# Tuning a nanobody against MazF

The target is the mRNA interferase MazF from Actinomycetota.

Target sequence: MTIVRPWQVWWADLDPTEGREQAGRRPVLVVSSAFHLRLTGEALVSVLPVTTRERPGWLHRIPVQPANRPTGFVITEQVRTIARSRLQGQRPAWVLADDEVSAVRTVLRQMIDV

Starting nanobody, numbered sequentially like the target: EVQLLESGGGEVQPGGSLRLSCAASGFTLDEYPIHWYRQAPGKQREWVSTIRLSGITNYAESVKGRFTISRDNAKNTLYLQMSSLRAEDTAVYYCARNLEDSPEKFVWGQGTLVTVKP

Computed backbone of the complex, before any changes:
Amino acid sequence: MTIVRPWQVWWADLDPTEGREQAGRRPVLVVSSAFHLRLTGEALVSVLPVTTRERPGWLHRIPVQPANRPTGFVITEQVRTIARSRLQGQRPAWVLADDEVSAVRTVLRQMIDV
Amino acid sequence: EVQLLESGGGEVQPGGSLRLSCAASGFTLDEYPIHWYRQAPGKQREWVSTIRLSGITNYAESVKGRFTISRDNAKNTLYLQMSSLRAEDTAVYYCARNLEDSPEKFVWGQGTLVTVKP
């Protein structure tokens, strides 16, 4: 079993959902800190959904480019804490590059009053 | 009804060039990121290239520098210019658009076969 770490992207099942929440099997970006993961024994993971839908002009939707998949867009306004059991597979699908991490951090601070 | 129709496939020698076309109907190409995928016999369908709404283009490592994706919004047509073709590029090539914001559901074309002879 691979340890979950910040800035990894995992496939996850986000059903059930309500309203305008992102649903279904999709990539999610781990934004839990290492401290949060230790504190919860990795039982809970805070994530941002990744969509394939581009919204030009929506600067809070951050493009991320895995090596062998189309560009995804991190939905920084929809942070969710989910059970670790919703993360699928034995390994993360990919890990964000440093510049992608920086872009997400900058915008996420605007979505969460911290 | 959203439809995609590929054309331009054929046989080509190694090192050769070919241009694929994808005619779209039921939506305009500048509303969605549009992709090329390919599937070699006995293999899983793999991503080749994407053109984003902005015109930003992305490529799989295996095709960078050899393939160029483009679109003609007036004709609502997507293109893939392939050059320096290799035997491993032999595949059925598909254009694709995601359904809604699902990363796993696509509208696919019927595909066009590219064969690079040894």
């Amino acid at each position: 079993m691979t340890i979950v770490r910040p800035w990894q992207v995992w496939w996850a099942d986000l059903d059930p959902t309500e309203g305008r929440e992102q649903a279904g099997r999709r990539p999610v970006l781990v934004v839990s800190s290492a401290f949060h993961l230790r504190l919860t024994g990795e039982a809970l993971v805070s994530v941002l959904p990744v969509t394939t839908r581009e919204r030009p002009g929506w600067l809070h939707r951050i493009p991320v480019q895995p090596a062998n998949r189309p560009t995804g867009f991190v939905i920084t306004e929809q942070v969710r804490t989910i059970a670790r059991s919703r993360l699928q597979g034995q390994r993360p699908a990919w890990v964000l590059a440093d510049d992608e991490v920086s872009a997400v951090r900058t915008v996420l601070r605007q979505m969460i009053d911290v | 009804e959203v439809q995609l129709l590929e054309s331009g496939g054929g046989e080509v020698q190694p090192g050769g060039s070919l241009r694929l076309s994808c005619a779209a109907s039921g939506f305009t190409l500048d509303e969605y990121p549009i992709h090329w995928y390919r599937q070699a016999p006995g293999k899983q369908r793999e991503w080749v290239s994407t053109i984003r709404l902005s015109g930003i283009t992305n490529y799989a490592e295996s095709v960078k520098g050899r393939f160029t994706i483009s679109r003609d919004n007036a004709k609502n047509t997507l293109y893939l210019q392939m050059s320096s073709l290799r035997a491993e590029d032999t595949a059925v090539y598909y254009c694709a658009r995601n359904l809604e914001d699902s990363p796993e559901k696509f509208v696919w074309g019927q595909g066009t076969l590219v064969t690079v002879k040894p």

All structures and binding effects described here are computed predictions, not measurements.

## Step 1: Asn58Phe

The binder's Asn58, in CDR2, rests against target Gln65 and hydrogen-bonds to Thr71. What does a phenyl ring do here?

Result: The variant is predicted to bind far worse and has no reliable pose. Phenylalanine cannot make that hydrogen bond and is probably too bulky. The starting design remains the current lead.

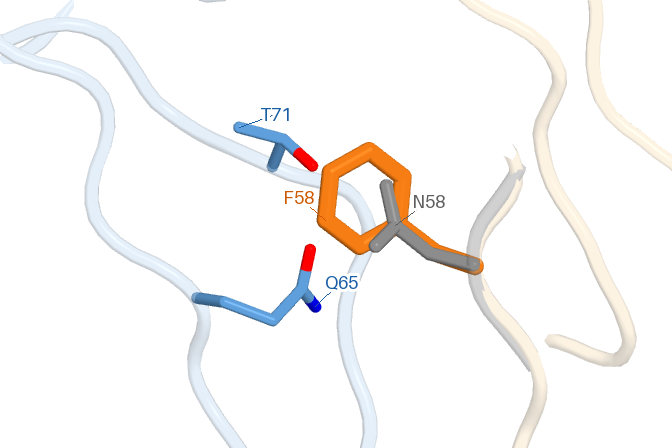
Asn58Phe laid onto the earlier pose, with the old side chain gray, the new one orange, and target Gln65 and Thr71 blue. Dashes in these pictures mark polar contacts in a single prediction; only those that persist from model to model count as bonds in the text.

## Step 2: Pro103Glu

In CDR3, Pro103 lies against target Trp11, Arg26 and Pro27. How does an acid compare?

Result: Predicted binding is about the same, so the mutation is dropped. Glutamate adds a salt bridge to target Arg26 and hydrogen bonds to Thr51 and Thr52, but the cost of burying a charge may cancel these gains.

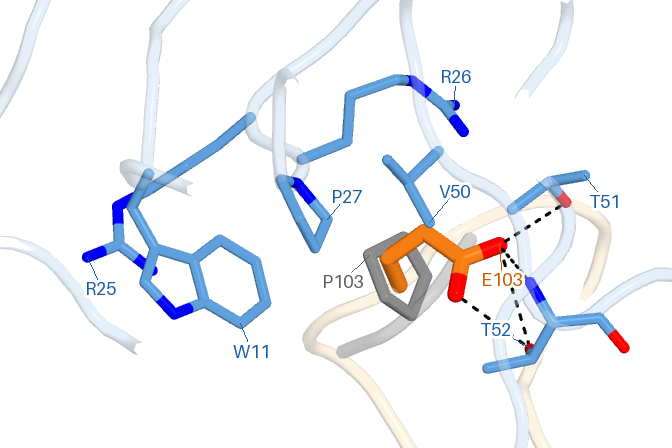
Pro103Glu with target Trp11, Arg26, Pro27, Thr51 and Thr52.

## Step 3: Arg52Gln

Arg52 in CDR2 forms a salt bridge with target Glu54 and touches Thr71 and Phe73. Does its charge matter?

Result: The variant is predicted to bind about as well, and the lead stays. Glutamine still touches target Glu54 and Phe73. New hydrogen bonds from binder Glu31 and Ser54 may offset the lost salt bridge and some lost packing.

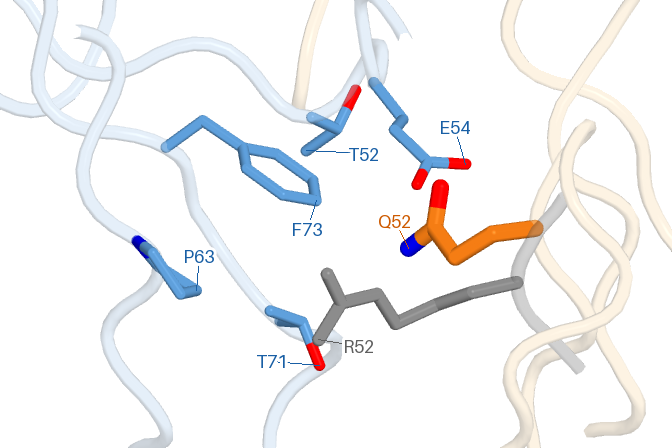
Arg52Gln with target Glu54, Thr71 and Phe73.

## Step 4: Arg52Met + Leu53Asp + Ser54Arg

These CDR2 residues all meet target Glu54: Arg52 by its salt bridge, Leu53 by packing and a backbone hydrogen bond, and Ser54 only glancingly. What if all three change?

Result: This is a far poorer predicted binder, with no dependable pose. Swapping a salt bridge for a nearby acid may repel target Glu54, though the mutations cannot be judged separately.

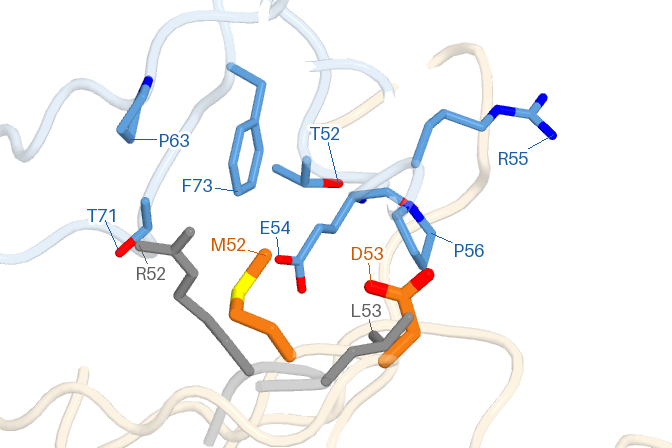
Arg52Met and Leu53Asp with target Glu54, Pro56, Thr71 and Phe73.

## Step 5: His35Val + Asp101Lys + Ser102Thr

His35 in CDR1 contacts target Pro70. In CDR3, Asp101 hydrogen-bonds to target Gln22 and Arg26 and touches Arg53, while Ser102 grazes target Arg26 and Thr52. How does the trio fare?

Result: Predicted binding is much worse, and no convincing complex forms. A lysine near two target arginines is one plausible cause.

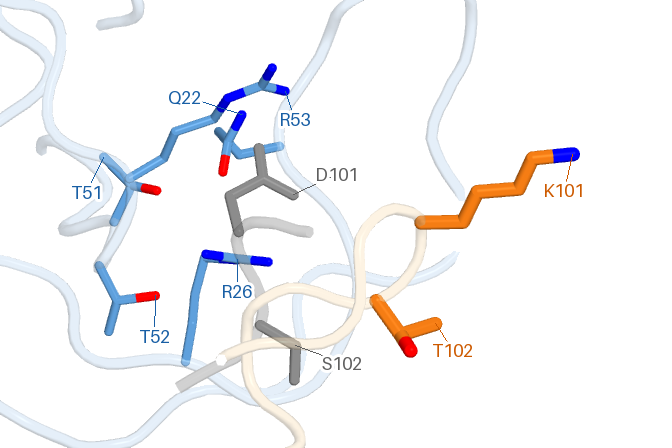
Asp101Lys and Ser102Thr laid onto the earlier pose, with target Gln22, Arg26 and Arg53.

## Step 6: Ser54Arg

The binder's Ser54 only brushes target Glu54. What does arginine do on its own?

Result: Predicted binding hardly moves, and serine stays. Arginine settles against target Pro56. This suggests that step 4's loss involved the other mutations.

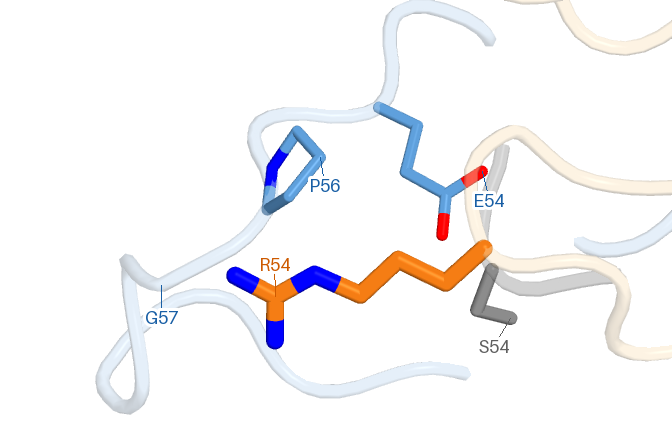
Ser54Arg with target Glu54, Pro56 and Gly57.

## Step 7: Ser54Asn + Asp101Leu + Glu104Gln

Alongside a change at the lightly engaged Ser54, two CDR3 acids turn neutral: Asp101, near target Arg26 and Arg53, and Glu104, which touches target Trp11 and pairs with Arg25. What follows?

Result: The variant is predicted to bind far worse, and its placement is uncertain. This arginine-rich patch of MazF probably favors acidic partners.

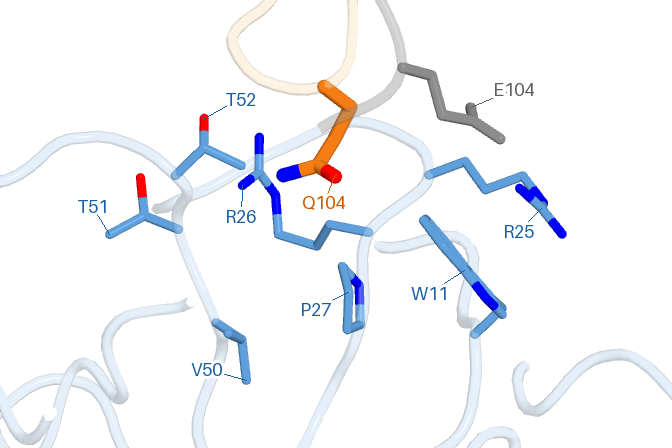
Glu104Gln laid onto the earlier pose, with target Trp11, Arg25 and Arg26.

## Step 8: Pro33Lys + Arg52Ser + Pro103Leu

Pro33 in CDR1 skims target Thr52 and Glu54, Arg52 pairs with target Glu54, and Pro103 contacts target Trp11, Arg26 and Pro27. What happens when every CDR changes?

Result: A far poorer predicted binder emerges, without a trustworthy pose. Losing two prolines might loosen the loops, but there are no contacts to explain the loss.

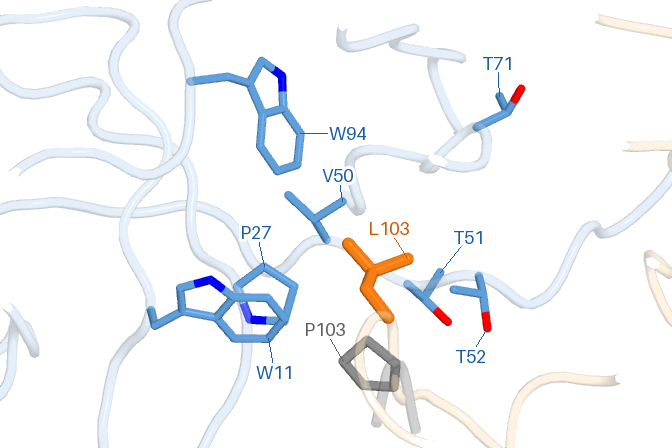
Pro103Leu with target Trp11, Pro27, Val50 and Thr52.

## Step 9: Leu53Lys

Binder Leu53 nestles against target Glu54 and Pro56. How does lysine suit this spot?

Result: It is predicted to bind much worse, with no settled pose. Despite the neighboring acid, the site seems to prefer compact, nonpolar packing.

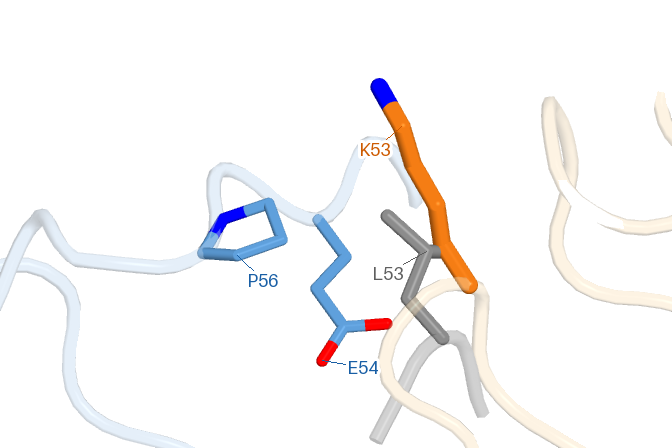
Leu53Lys with target Glu54 and Pro56.

## Step 10: Ser54Thr

What does an extra methyl group do for binder Ser54, which hardly reaches target Glu54?

Result: The variant is predicted to bind better and becomes the current lead. Threonine contacts target Pro56, and binder Asp101 gains a backbone hydrogen bond to target Thr52. Arginine also reached Pro56 without benefit, so threonine's small, branched shape may be what counts.

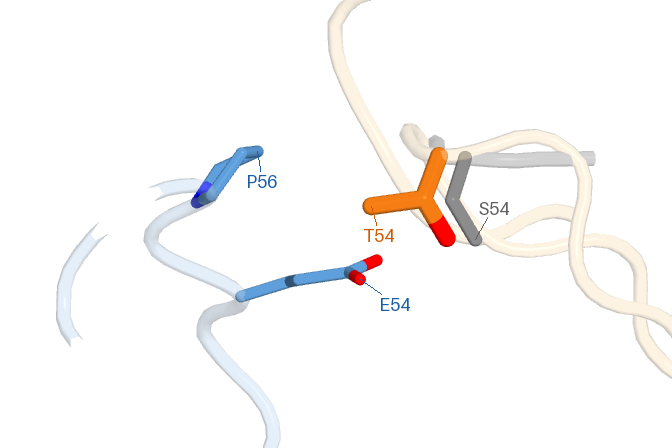
Ser54Thr with target Glu54 and Pro56.

## Step 11: Pro33His + Ser102Asp + Lys105Met

In the current lead, Pro33 leans on target Glu54, Ser102 grazes target Thr52, and Lys105 in CDR3 makes no lasting contact. What does replacing them do?

Result: Predicted binding is far worse. Histidine hydrogen-bonds to target Thr52 and Glu54, but Glu54 loses its packing with binder Arg52 and its backbone bond from Leu53. The new bonds may come at the expense of CDR2's fit.

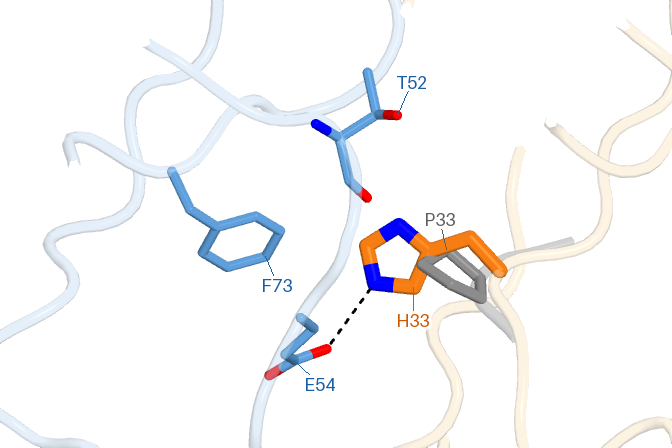
Pro33His with target Thr52, Glu54 and Phe73.

## Step 12: Asp101Ile + Glu104Gln + Lys105Glu

Asp101 now contacts target Thr52 and Arg53, Glu104 touches target Trp11, and Lys105 has no steady partner. Can an acid at 105 stand in for the other two?

Result: This is a much poorer predicted binder, lacking a reliable pose. As in step 7, losing the acids at 101 and 104 is a likely cause.

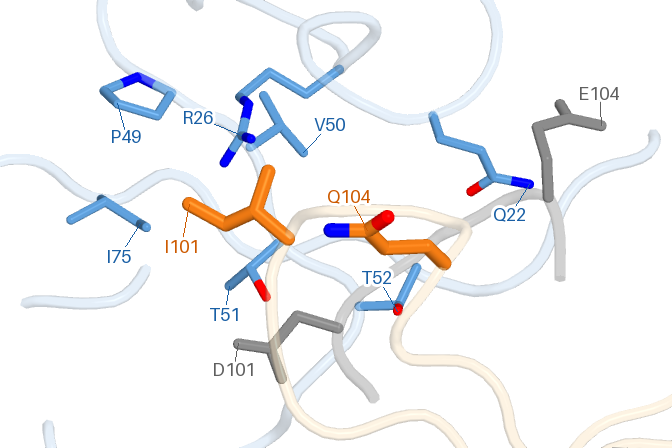
Asp101Ile and Glu104Gln with target Gln22, Arg26 and Thr52.

## Step 13: Lys105Asp

Binder Lys105 has no consistent hold on MazF. What does reversing its charge alone do?

Result: Predicted binding is essentially unchanged, and lysine stays. Aspartate finds no steady partner either, which probably explains the tolerance. Binder Asp101 switches its backbone hydrogen bond from target Thr52 to Arg26.

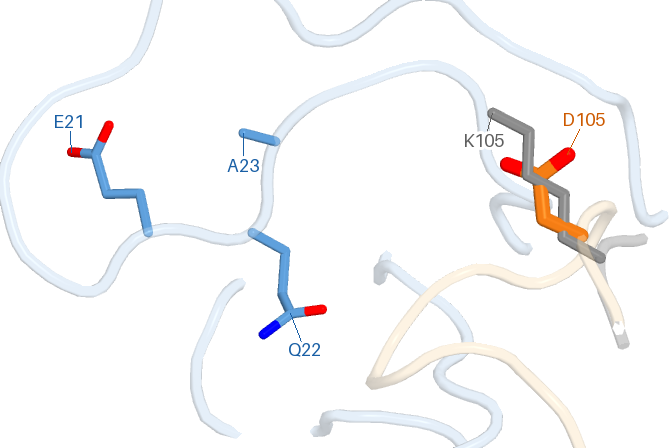
Lys105Asp with target Glu21, Gln22 and Ala23.

## Step 14: Asn58Ser + Glu100Asp + Pro103Phe

Asn58 meets target Gln65 and Thr71, Glu100 in CDR3 currently lacks a stable contact, and Pro103 touches target Trp11 and Pro27. What comes of shortening two side chains and enlarging the third?

Result: This better predicted binder becomes the current lead. Phe103 spreads across target Trp11, Pro27, Val50, Thr51, Thr52 and Gly72. Ser58 hydrogen-bonds to target Gln65, Asp100 skims target Thr52 and Arg53, and binder Asp101 gains a salt bridge to target Arg26. The ring plausibly fills a partly nonpolar hollow, but no mutation can take sole credit.

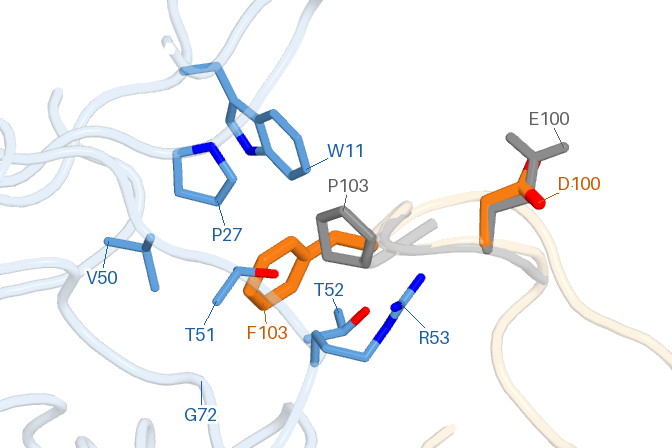
Pro103Phe and Glu100Asp with target Trp11, Pro27, Val50, Thr52 and Arg53.

## Step 15: Ser58Trp

The new Ser58 hydrogen-bonds to target Gln65. How does tryptophan compare?

Result: It is predicted to bind far worse and cannot be placed with confidence. Together with step 1, this suggests there is little room for a ring.

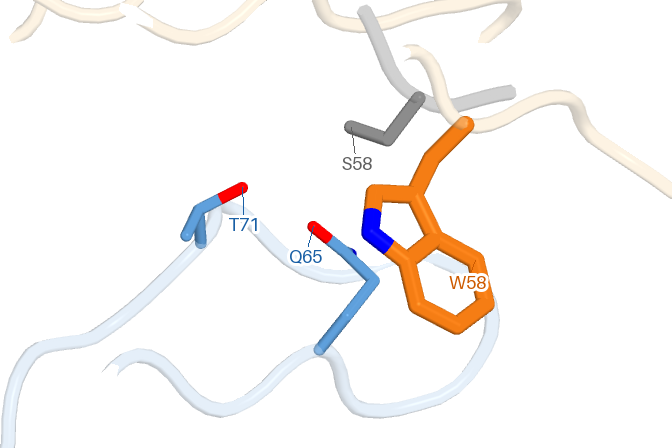
Ser58Trp with target Gln65 and Thr71.

## Step 16: Leu53Trp

Leu53 still sits against target Glu54 and Pro56. What about a larger hydrophobic residue?

Result: The variant is a far poorer predicted binder. Tryptophan keeps those contacts and adds a hydrogen bond to target Glu54, but binder Thr54 loses target Pro56 and binder Arg52 loses target Thr71. Its bulk probably displaces its neighbors.

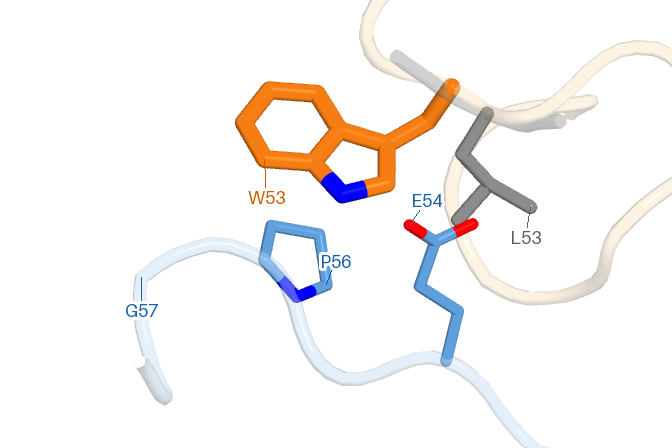
Leu53Trp with target Glu54, Pro56 and Gly57.

## Step 17: Leu53Ile

What if Leu53 faces target Glu54 and Pro56 with the same volume but different branching?

Result: The isoleucine variant is predicted to bind better and becomes the current lead. The contacts are unchanged and do not explain the gain, though branching nearer the backbone might steady the loop.

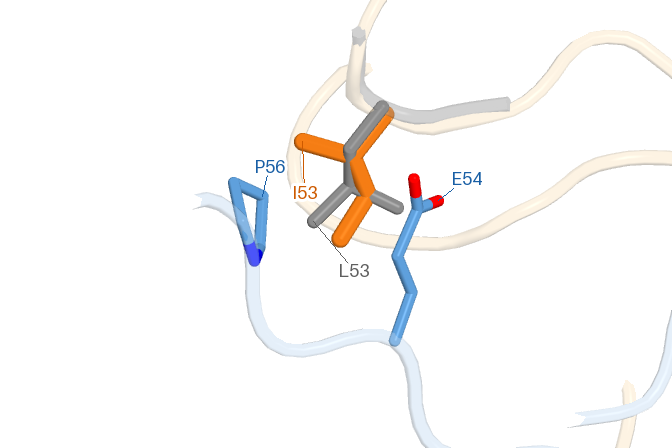
Leu53Ile with target Glu54 and Pro56.

## Step 18: His35Met + Arg52Ser + Ser102Asn

His35 touches target Pro70, Arg52 spans target Glu54, Thr71 and Phe73, and Ser102 brushes target Thr52. How do their replacements fare?

Result: Predicted binding is worse, so the lead stands. The pose shifts: Met35 also reaches target Thr71, Asn102 hydrogen-bonds to the backbone of target Arg25, and Ser52 scarcely meets target Glu54. Framework Trp47 loses target Asn68, Arg69 and Pro70. The lost packing probably outweighs the new contacts.

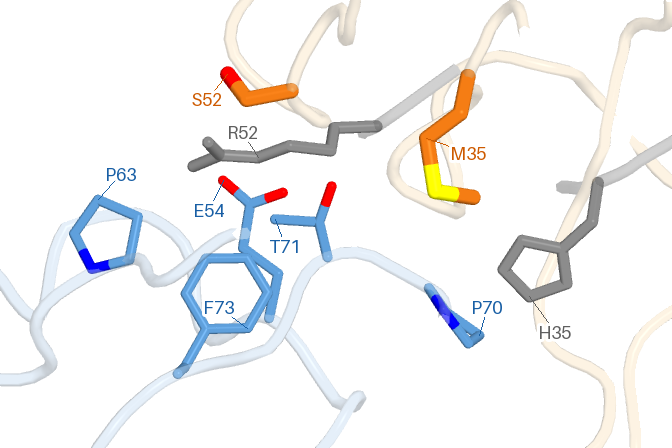
Arg52Ser and His35Met with target Glu54, Pro70, Thr71 and Phe73.

## What MazF wants from a binder

The best design carries Leu53Ile + Ser54Thr + Asn58Ser + Glu100Asp + Pro103Phe. It is predicted to bind far better than the start, with a confidently modelled interface.

Final sequence: EVQLLESGGGEVQPGGSLRLSCAASGFTLDEYPIHWYRQAPGKQREWVSTIRITGITSYAESVKGRFTISRDNAKNTLYLQMSSLRAEDTAVYYCARNLDDSFEKFVWGQGTLVTVKP

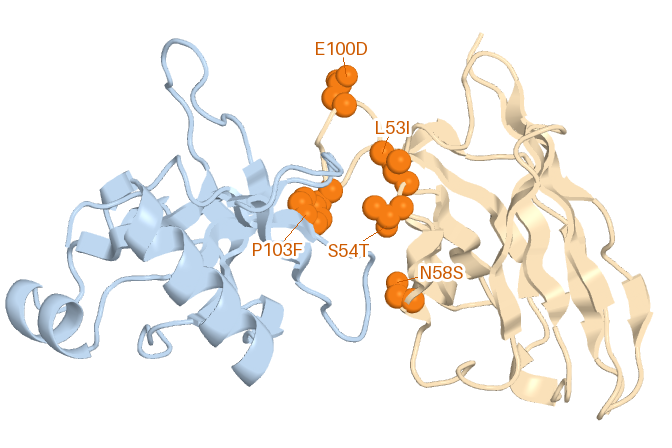
The final complex, with MazF pale blue, the nanobody pale orange and the side chains that differ from the start as orange spheres.

In CDR2, the predictions favor compact, branched residues against target Glu54 and Pro56: isoleucine at 53 and threonine at 54. Position 58 suits a small polar residue beside target Gln65. Binder Arg52 pairs with target Glu54, although glutamine is tolerated. Binder His35, Tyr37 and Trp47 gather around target Pro70.

In CDR3, they favor phenylalanine at 103 over target Trp11, Pro27 and Val50, with acids at 101 and 104 facing target Arg26 and Arg25. These preferences come from combined mutations and are less certain.

The predictions argue against aromatic rings at 58, charge or bulk at 53, and stripping away those CDR3 acids. Extra hydrogen bonds alone are a poor guide, especially when they cost a neighbor its packing.